The starting design is a nanobody that meets its target, a bacterial phage-related protein, mainly through CDR3, with support from CDR1, CDR2 and the framework.

Target: MAVHSRKMITAVFYRSDNGNEPVRDWLLELSKDDRKAVGTDIKTVEFGWPIGMPVCRPMKDGLYEVRTNLSDRRISRVLFCFRSEKMVLLHGFIKKSQQTPKPDLDLAKRRKREVGNG

Starting binder: EVQLVESGGGVVQPGGSLRLSCAASGFTVSNYAMYWYRQAAGIERELIASITSSGDTSWVDSVKGRFTISRDNSENTMYLQMNSLRAEDTGLYYCARYTQNFRLSRSFLDDSSQYWGQGTLVTVSS

The two are predicted to dock like this:
């Protein structure tokens, strides 16, 4: 039996002033299997919020991270902020390191300020 | 036709264990992310655990270390092993699967419908 579940928060793409949606574009560049895995984990956060580790990691400064384990020990990370019952997807990347690189974190912080939470 | 049937619920004392089963038909369990939800009286269903098609698991903090999600592909069945049960674990337990695997569209808000079973009742009382 199929029913619509209530989302705890709703994922939306950050959109730049020019109308670009970099996380959406990044997802389209992934392989089909990687996109499915990442997208599924984002949906898990939507329905389980405030679900925590391992799928969602709080960061500093109002940022959060969706983590997805991929093949070949790769880890996908999608940085987001929470605003008005939405998870605004700011930046996606794949790295093998456990630490979020400073350039990726700085980019997400800049986009968070553009969303109007400064 | 997709069907999900939960079983294994019952009455147990605090600290006890139960194993819930989610028998699936109409699809192969290893091809989809699958979920366990629970619903206590007067509360909306809450997601408690998930398993991806590749077998990676996630769970909410309240069940971490106590519940284990798994599947048996030969029986087309997902399981929830519940240990160290507490009174607050009392509720109706459902397994679920999205009606479609994730596909990117113009919006992340595309169809989020899930197939559900009828649930199996777990009562933890002294």
């Amino acid at each position: 039996m199929a029913v619509h579940s209530r989302k705890m928060i709703t994922a939306v793409f950050y959109r730049s002033d020019n109308g670009n949606e970099p996380v959406r574009d990044w997802l389209l560049e992934l392989s089909k299997d990687d996109r499915k895995a990442v997208g599924t984990d984002i949906k898990t956060v939507e329905f389980g919020w405030p679900i925590g580790m391992p799928v969602c990691r709080p960061m500093k400064d109002g940022l959060y991270e969706v983590r997805t384990n991929l093949s070949d020990r790769r880890i996908s990370r999608v940085l987001f902020c929470f605003r008005s019952e939405k998870m605004v997807l700011l930046h996606g990347f794949i790295k093998k390191s456990q630490q979020t690189p400073k350039p990726d974190l700085d980019l997400a912080k800049r986009r968070k300020r553009e969303v109007g939470n400064g | 036709e997709v069907q999900l049937v939960e079983s294994g619920g019952g009455v147990v004392q605090p600290g006890g264990s139960l194993r819930l089963s989610c028998a699936a038909s109409g699809f192969t369990v290893s091809n989809y992310a699958m979920y366990w939800y629970r619903q206590a009286a007067g509360i909306e269903r809450e997601l408690i655990a998930s398993i991806t098609s590749s077998g990676d698991t996630s769970w909410v903090d309240s069940v971490k270390g106590r519940f284990t999600i798994s599947r048996d592909n030969s029986e087309n069945t997902m399981y929830l092993q519940m240990n160290s049960l507490r009174a607050e674990d009392t509720g109706l337990y459902y397994c679920a699967r999205y009606t479609q695997n994730f596909r990117l569209s113009r919006s992340f808000l595309d169809d989020s419908s899930q197939y559900w079973g009828q649930g199996t009742l777990v009562t933890v009382s002294s």

Numbering is sequential along each chain, not by antibody convention. Binder Tyr35, Leu47, Tyr98 and Phe102 lie along the target helix spanning Arg35 to Gly48. Binder Leu104 and Phe108 reach a hydrophobic patch around target Phe13, while the end of CDR3 follows the target's N-terminal segment. Every structure here, like every gain or loss in binding, is computed rather than measured.

Step 1 puts leucine in place of binder Gln114, which pairs backbone to backbone with target Val3 and hydrogen-bonds to target Ser5. The mutation leaves the nanobody a weaker predicted binder. No reliable pose emerges, though leucine's inability to form side-chain hydrogen bonds may matter. The starting design remains the template, the best design so far.

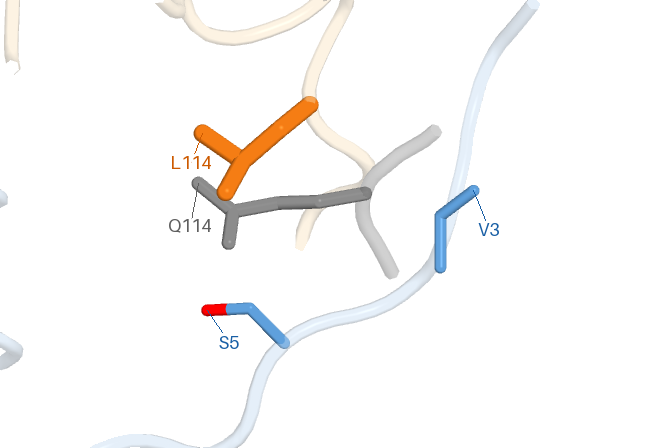
Leucine (orange) in place of Gln114 (gray), with target Val3 and Ser5 (blue). In every panel, a dashed line is a polar contact in that particular model; only those that persist from model to model count as bonds in the text.

Step 2 puts threonine in place of binder Ser105, whose backbone hydrogen-bonds to target Arg24. Predicted binding is improved, and this variant becomes the template. Threonine keeps that bond, while binder Leu104 loses contact with target Arg24 and binder Phe108 with target Gly39. The contacts do not explain the gain.

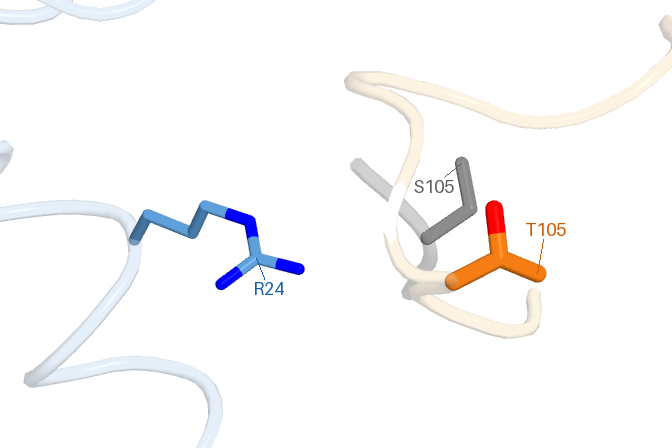
Threonine in place of Ser105, with target Arg24.

Step 3 combines asparagine in place of binder Thr105, backbone-bonded to target Arg24, with arginine in place of binder Asp110, salt-bridged to target Lys43. Predicted binding declines sharply. The pose is uncertain; reversing a charge beside lysine is plausibly costly, but neither mutation is tested alone.

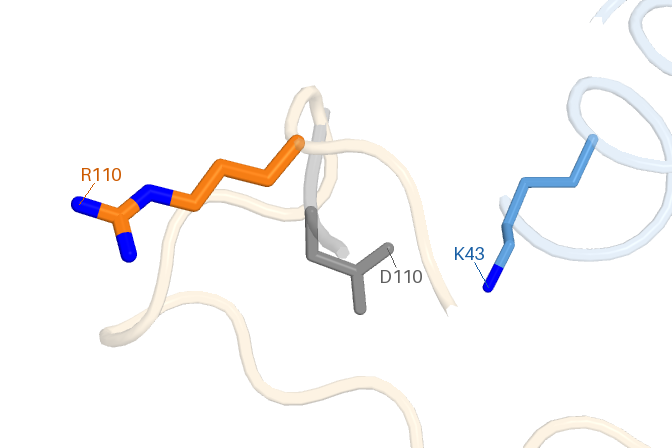
Arginine in place of Asp110, overlaid on the template's pose, with target Lys43.

Step 4 pairs arginine in place of binder Ser113, which grazes target Val3 and His4, with leucine in place of Gln114, the partner of target Val3 and Ser5. The pair makes a far weaker predicted binder. Without a dependable pose, the cause stays open.

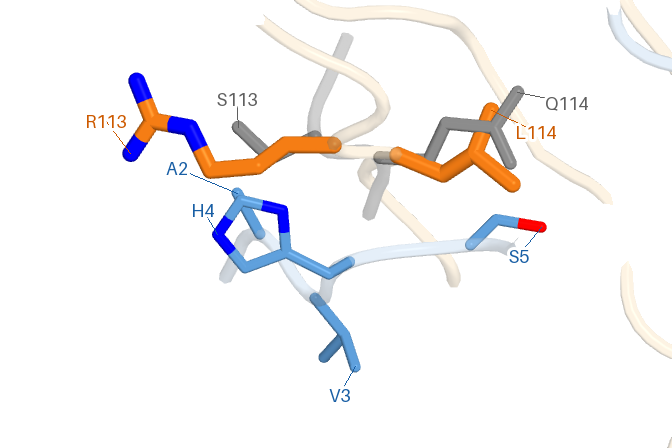
Arginine and leucine in place of Ser113 and Gln114, with target Ala2 through Ser5.

Step 5 tries leucine in place of binder Tyr98, which rests against target Lys43 and Phe47 and hydrogen-bonds to that lysine's backbone. Modelled binding is greatly weakened. The binder cannot be placed reliably, suggesting that this template depends on the tyrosine's ring or hydroxyl.

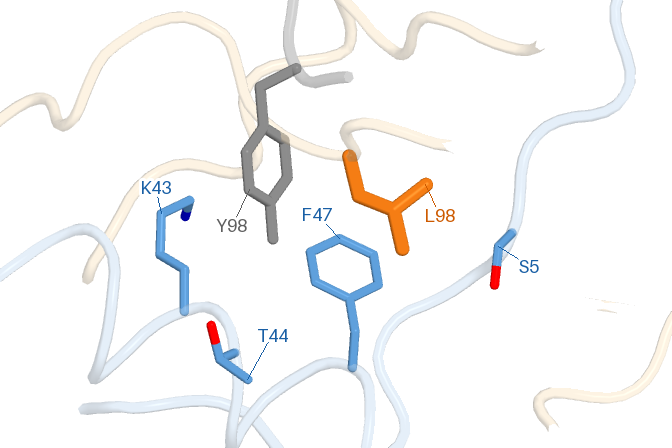
Leucine in place of Tyr98, with target Lys43, Thr44 and Phe47.

Step 6 returns to leucine in place of binder Gln114, still bonded to target Val3 and Ser5. When this enters the Thr105 template, predicted binding declines. Leucine touches target Ser5, but both hydrogen bonds disappear, which probably explains the loss.

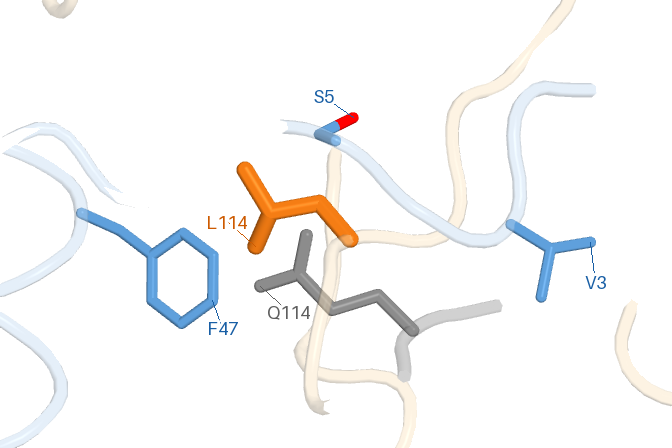
Leucine in place of Gln114, with target Val3, Ser5 and Phe47.

Step 7 puts aspartate in place of binder Gln100, which only brushes target Lys43. The result is a much weaker predicted binder with no settled pose. So light a contact does not explain so large a drop.

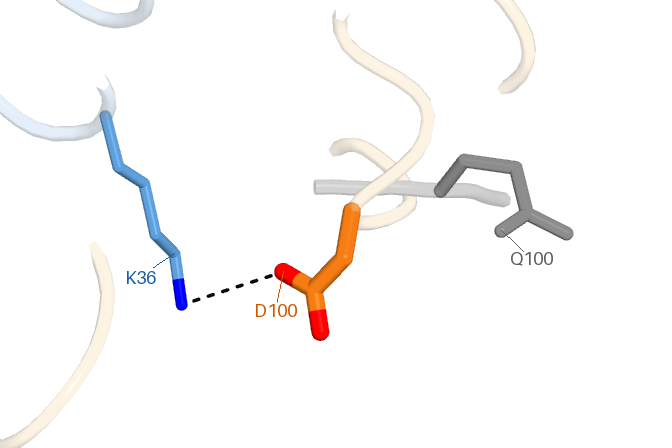
Aspartate in place of Gln100, with target Lys36.

Step 8 joins aspartate in place of binder Gln100, near target Lys43, with leucine in place of Gln114, bonded to target Val3 and Ser5. Computed binding is greatly weakened. The pose is unresolved, and neither mutation appears to offset the other here.

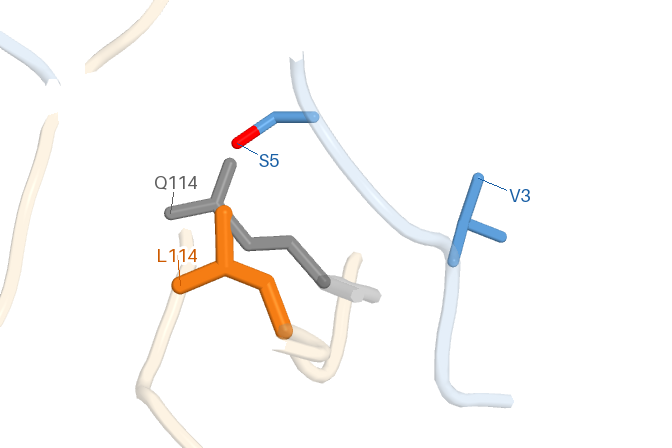
Leucine in place of Gln114, with target Val3 and Ser5.

Step 9 tries serine in place of binder Gln114, again beside target Val3 and Ser5. Predicted binding falls steeply. No trustworthy pose results; polarity alone seems insufficient, perhaps because serine lacks glutamine's reach.

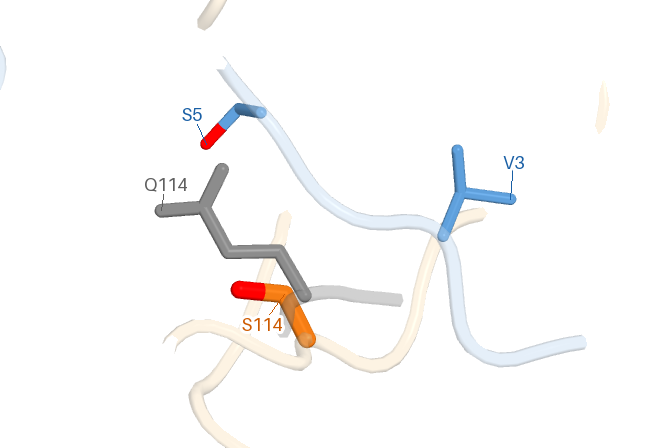
Serine in place of Gln114, with target Val3 and Ser5.

Step 10 puts phenylalanine in place of binder Ser112, which contacts target Phe47, and glutamine in place of Ser113, which skims target Val3 and His4. These leave a far weaker predicted binder. Its placement is uncertain, though the added bulk may crowd the loop.

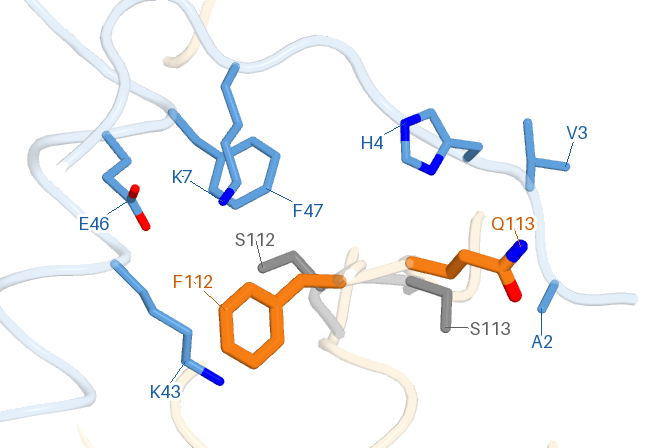
Phenylalanine and glutamine in place of Ser112 and Ser113, with target Val3, His4 and Phe47.

Step 11 combines asparagine in place of binder Tyr98, against target Lys43 and Phe47, with alanine in place of Tyr115, against target Met1 and Ala2. Expected binding is severely weakened. New contacts cannot be assigned, but removing both rings probably sacrifices buried surface.

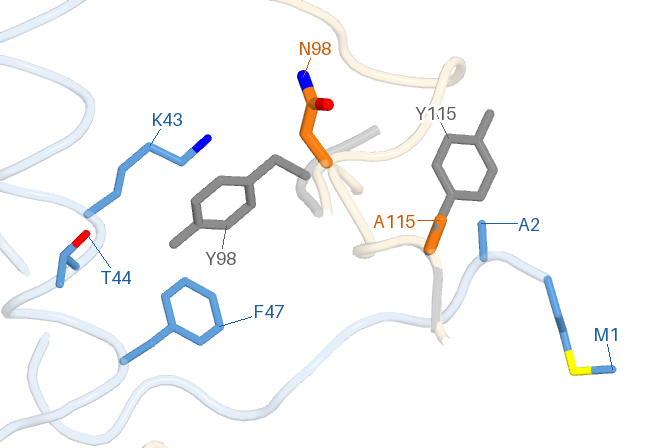
Asparagine and alanine in place of Tyr98 and Tyr115, overlaid on the template's pose, with target Met1, Ala2, Lys43 and Phe47.

Step 12 puts threonine in place of binder Ser58, which hydrogen-bonds to the backbone of target Val55, and tryptophan in place of Phe108, which touches target Phe13. Predicted binding declines sharply, with no clear pose. Either larger side chain might fit poorly.

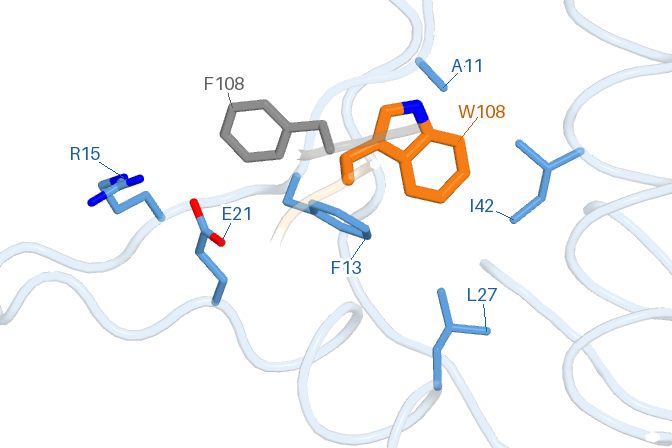
Tryptophan in place of Phe108, with target Ala11, Phe13, Leu27 and Ile42.

Step 13 pairs leucine in place of binder Thr57, which scarcely reaches target Pro54, with tryptophan in place of Phe102, which covers target Arg35, Gly39 and Lys43. This gives a much weaker predicted binder. The pose is unreliable; tryptophan may be too large against the helix, though the mutations cannot be separated.

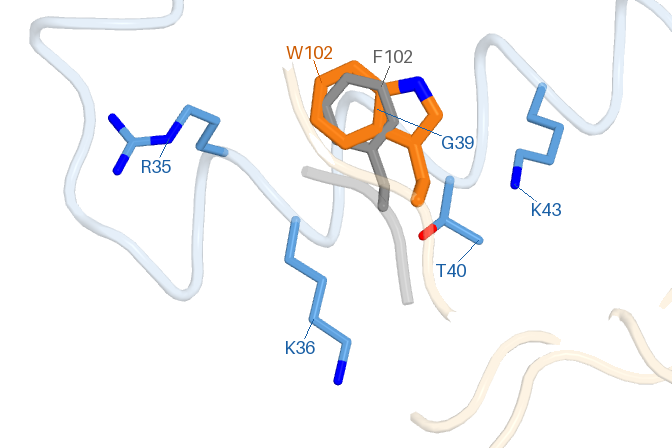
Tryptophan in place of Phe102, with target Arg35, Gly39 and Lys43.

Step 14 combines leucine in place of binder Tyr98, against target Lys43 and Phe47, with arginine in place of Ser113, lightly touching target Val3 and His4. Predicted binding is improved, and both mutations join the template. Leucine gives up the tyrosine's hydrogen bond but contacts target Thr40, Lys43 and Phe47, while arginine lies along target Ala2, Val3 and His4. Binder Leu109 gains a backbone bond to target Lys7, although binder Thr105 loses its bond to target Arg24 and binder Arg106 approaches the like-charged target Arg15. Since the leucine fares badly alone, as does the arginine alongside Leu114, the benefit probably comes from a joint resettling of CDR3.

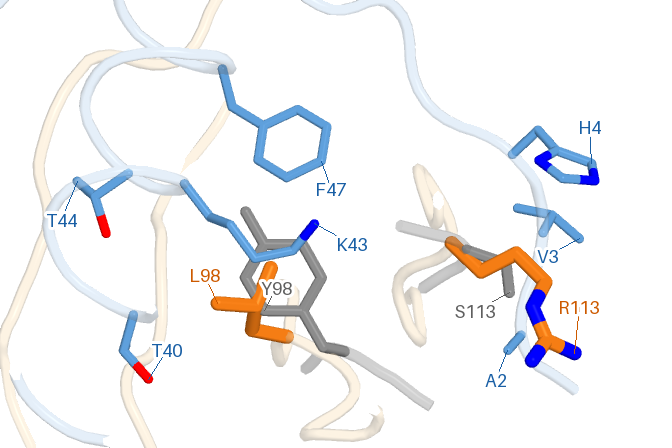
Leucine and arginine in place of Tyr98 and Ser113, with target Ala2 through His4, Thr40, Lys43 and Phe47.

Step 15 puts aspartate in place of binder Gln100, now grazing target Lys36, and leucine in place of Gln114, which pairs with the backbone of target Val3 and rests on target Ser5 and Phe47. Predicted binding improves, and both are carried forward. The new residues keep those contacts, while binder Phe102 adds target Lys36, binder Leu109 adds target Val12, and binder Asp111 gains a backbone bond to target Lys7. Unlike in step 8, the outgoing Gln114 has no hydrogen bond to target Ser5, so leucine may now suit a packing role. Aspartate could also benefit from the nearby positive charge.

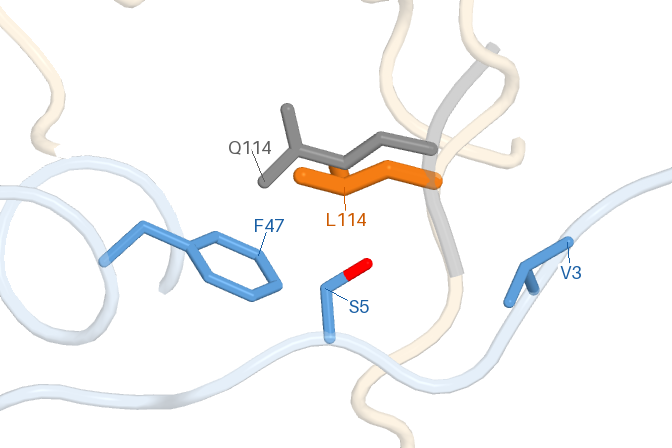
Leucine in place of Gln114, with target Val3, Ser5 and Phe47.

Step 16 tries phenylalanine in place of binder Ser50, just reaching target Thr44 and Ile51, and tryptophan in place of Leu104, nestled against target Leu27, Leu28 and Arg35. The pair leaves a weaker predicted binder. Phenylalanine contacts target Thr44, Ile51 and Val55, and tryptophan adds target Gly39. However, binder Phe108 and Leu109 lose backbone bonds to target Lys43 and Lys7, respectively, which may outweigh the extra packing.

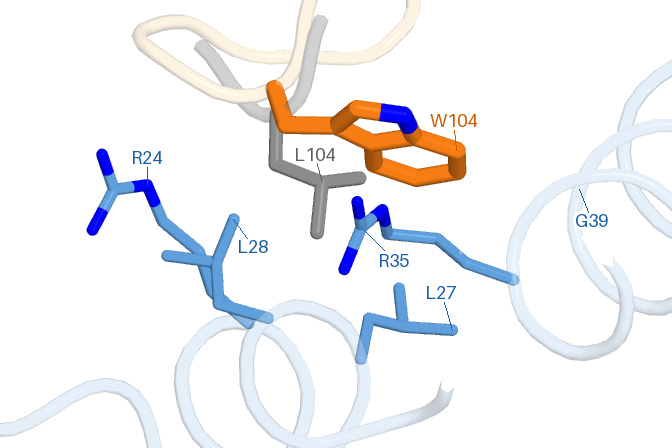
Tryptophan in place of Leu104, with target Arg24, Leu27, Leu28, Arg35 and Gly39.

Step 17 puts tyrosine in place of binder Leu104, against target Leu27, Leu28 and Arg35, and isoleucine in place of Leu109, against target Ala11 through Phe13. Modelled binding is greatly weakened. Tyrosine merely brushes target Leu28, and isoleucine keeps only the backbone bond to target Lys7. Lost hydrophobic packing is the likely cause.

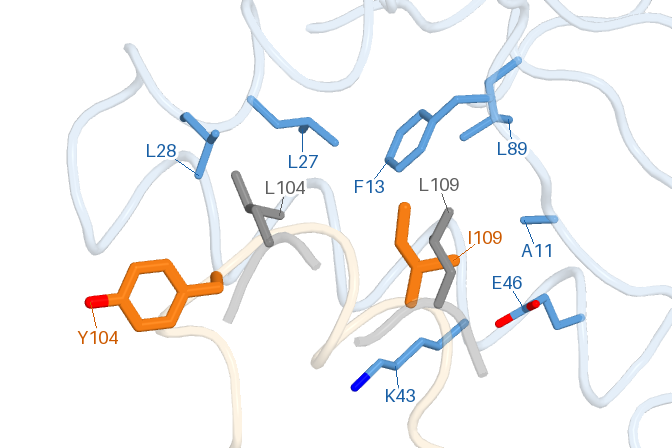
Tyrosine and isoleucine in place of Leu104 and Leu109, with target Ala11, Phe13, Leu27 and Leu28.

Step 18 puts histidine in place of binder Asp56, which hydrogen-bonds to target Asn69. Predicted binding drops steeply. Histidine instead leans on target Pro54, and binder Tyr35 loses its hold on target Thr44, suggesting that the disturbance spreads beyond CDR2.

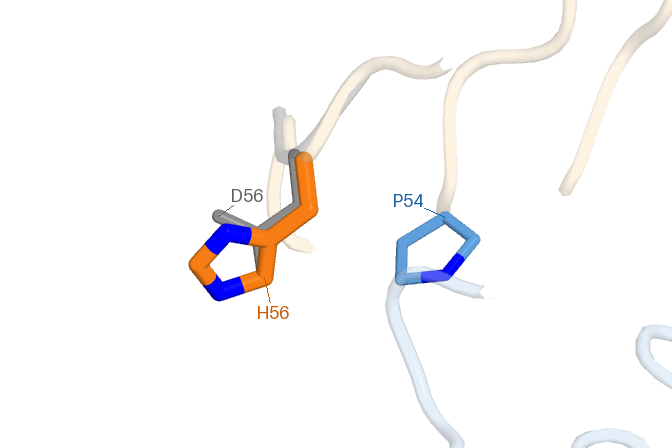
Histidine in place of Asp56, with target Pro54 and the template overlaid on the new pose.

The best design comes from step 15 and is predicted to bind far better than the start. It carries Leu98, Asp100, Thr105, Arg113 and Leu114.

Final binder: EVQLVESGGGVVQPGGSLRLSCAASGFTVSNYAMYWYRQAAGIERELIASITSSGDTSWVDSVKGRFTISRDNSENTMYLQMNSLRAEDTGLYYCARLTDNFRLTRSFLDDSRLYWGQGTLVTVSS

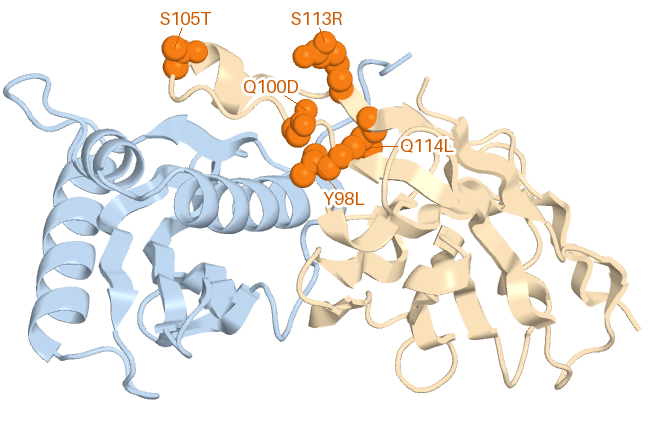
The final complex, with the target pale blue, the binder pale orange and the side chains that differ from the start as orange spheres.

The predictions favor a CDR3 that combines hydrophobic packing with backbone hydrogen bonds. Binder Leu98 and aromatic Phe102 cover the helix around target Thr40, binder Leu104 meets target Leu27 and Leu28, and binder Leu109 lies on the strand at target Ala11 through Phe13. Binder Ser112 through Trp116 hold the target's N-terminal segment, with a long side chain favored at 113 together with leucine at 98. Asp100 and Leu114 are favored as a pair only in that setting. Outside CDR3, the models retain polar links from binder Tyr35, Glu44, Asp56 and Ser58 to target Thr44, Arg6, Asn69 and Val55, respectively.

The predictions disfavor histidine at binder position 56 and serine at 114. On the evidence of paired mutations only, they also disfavor larger aromatics at 50, 102, 104, 108 and 112, isoleucine at 109, charge reversal at 110 and alanine at 115. Above all, they favor judging CDR3 mutations in combination, since the same mutation can fare differently once its neighbors change.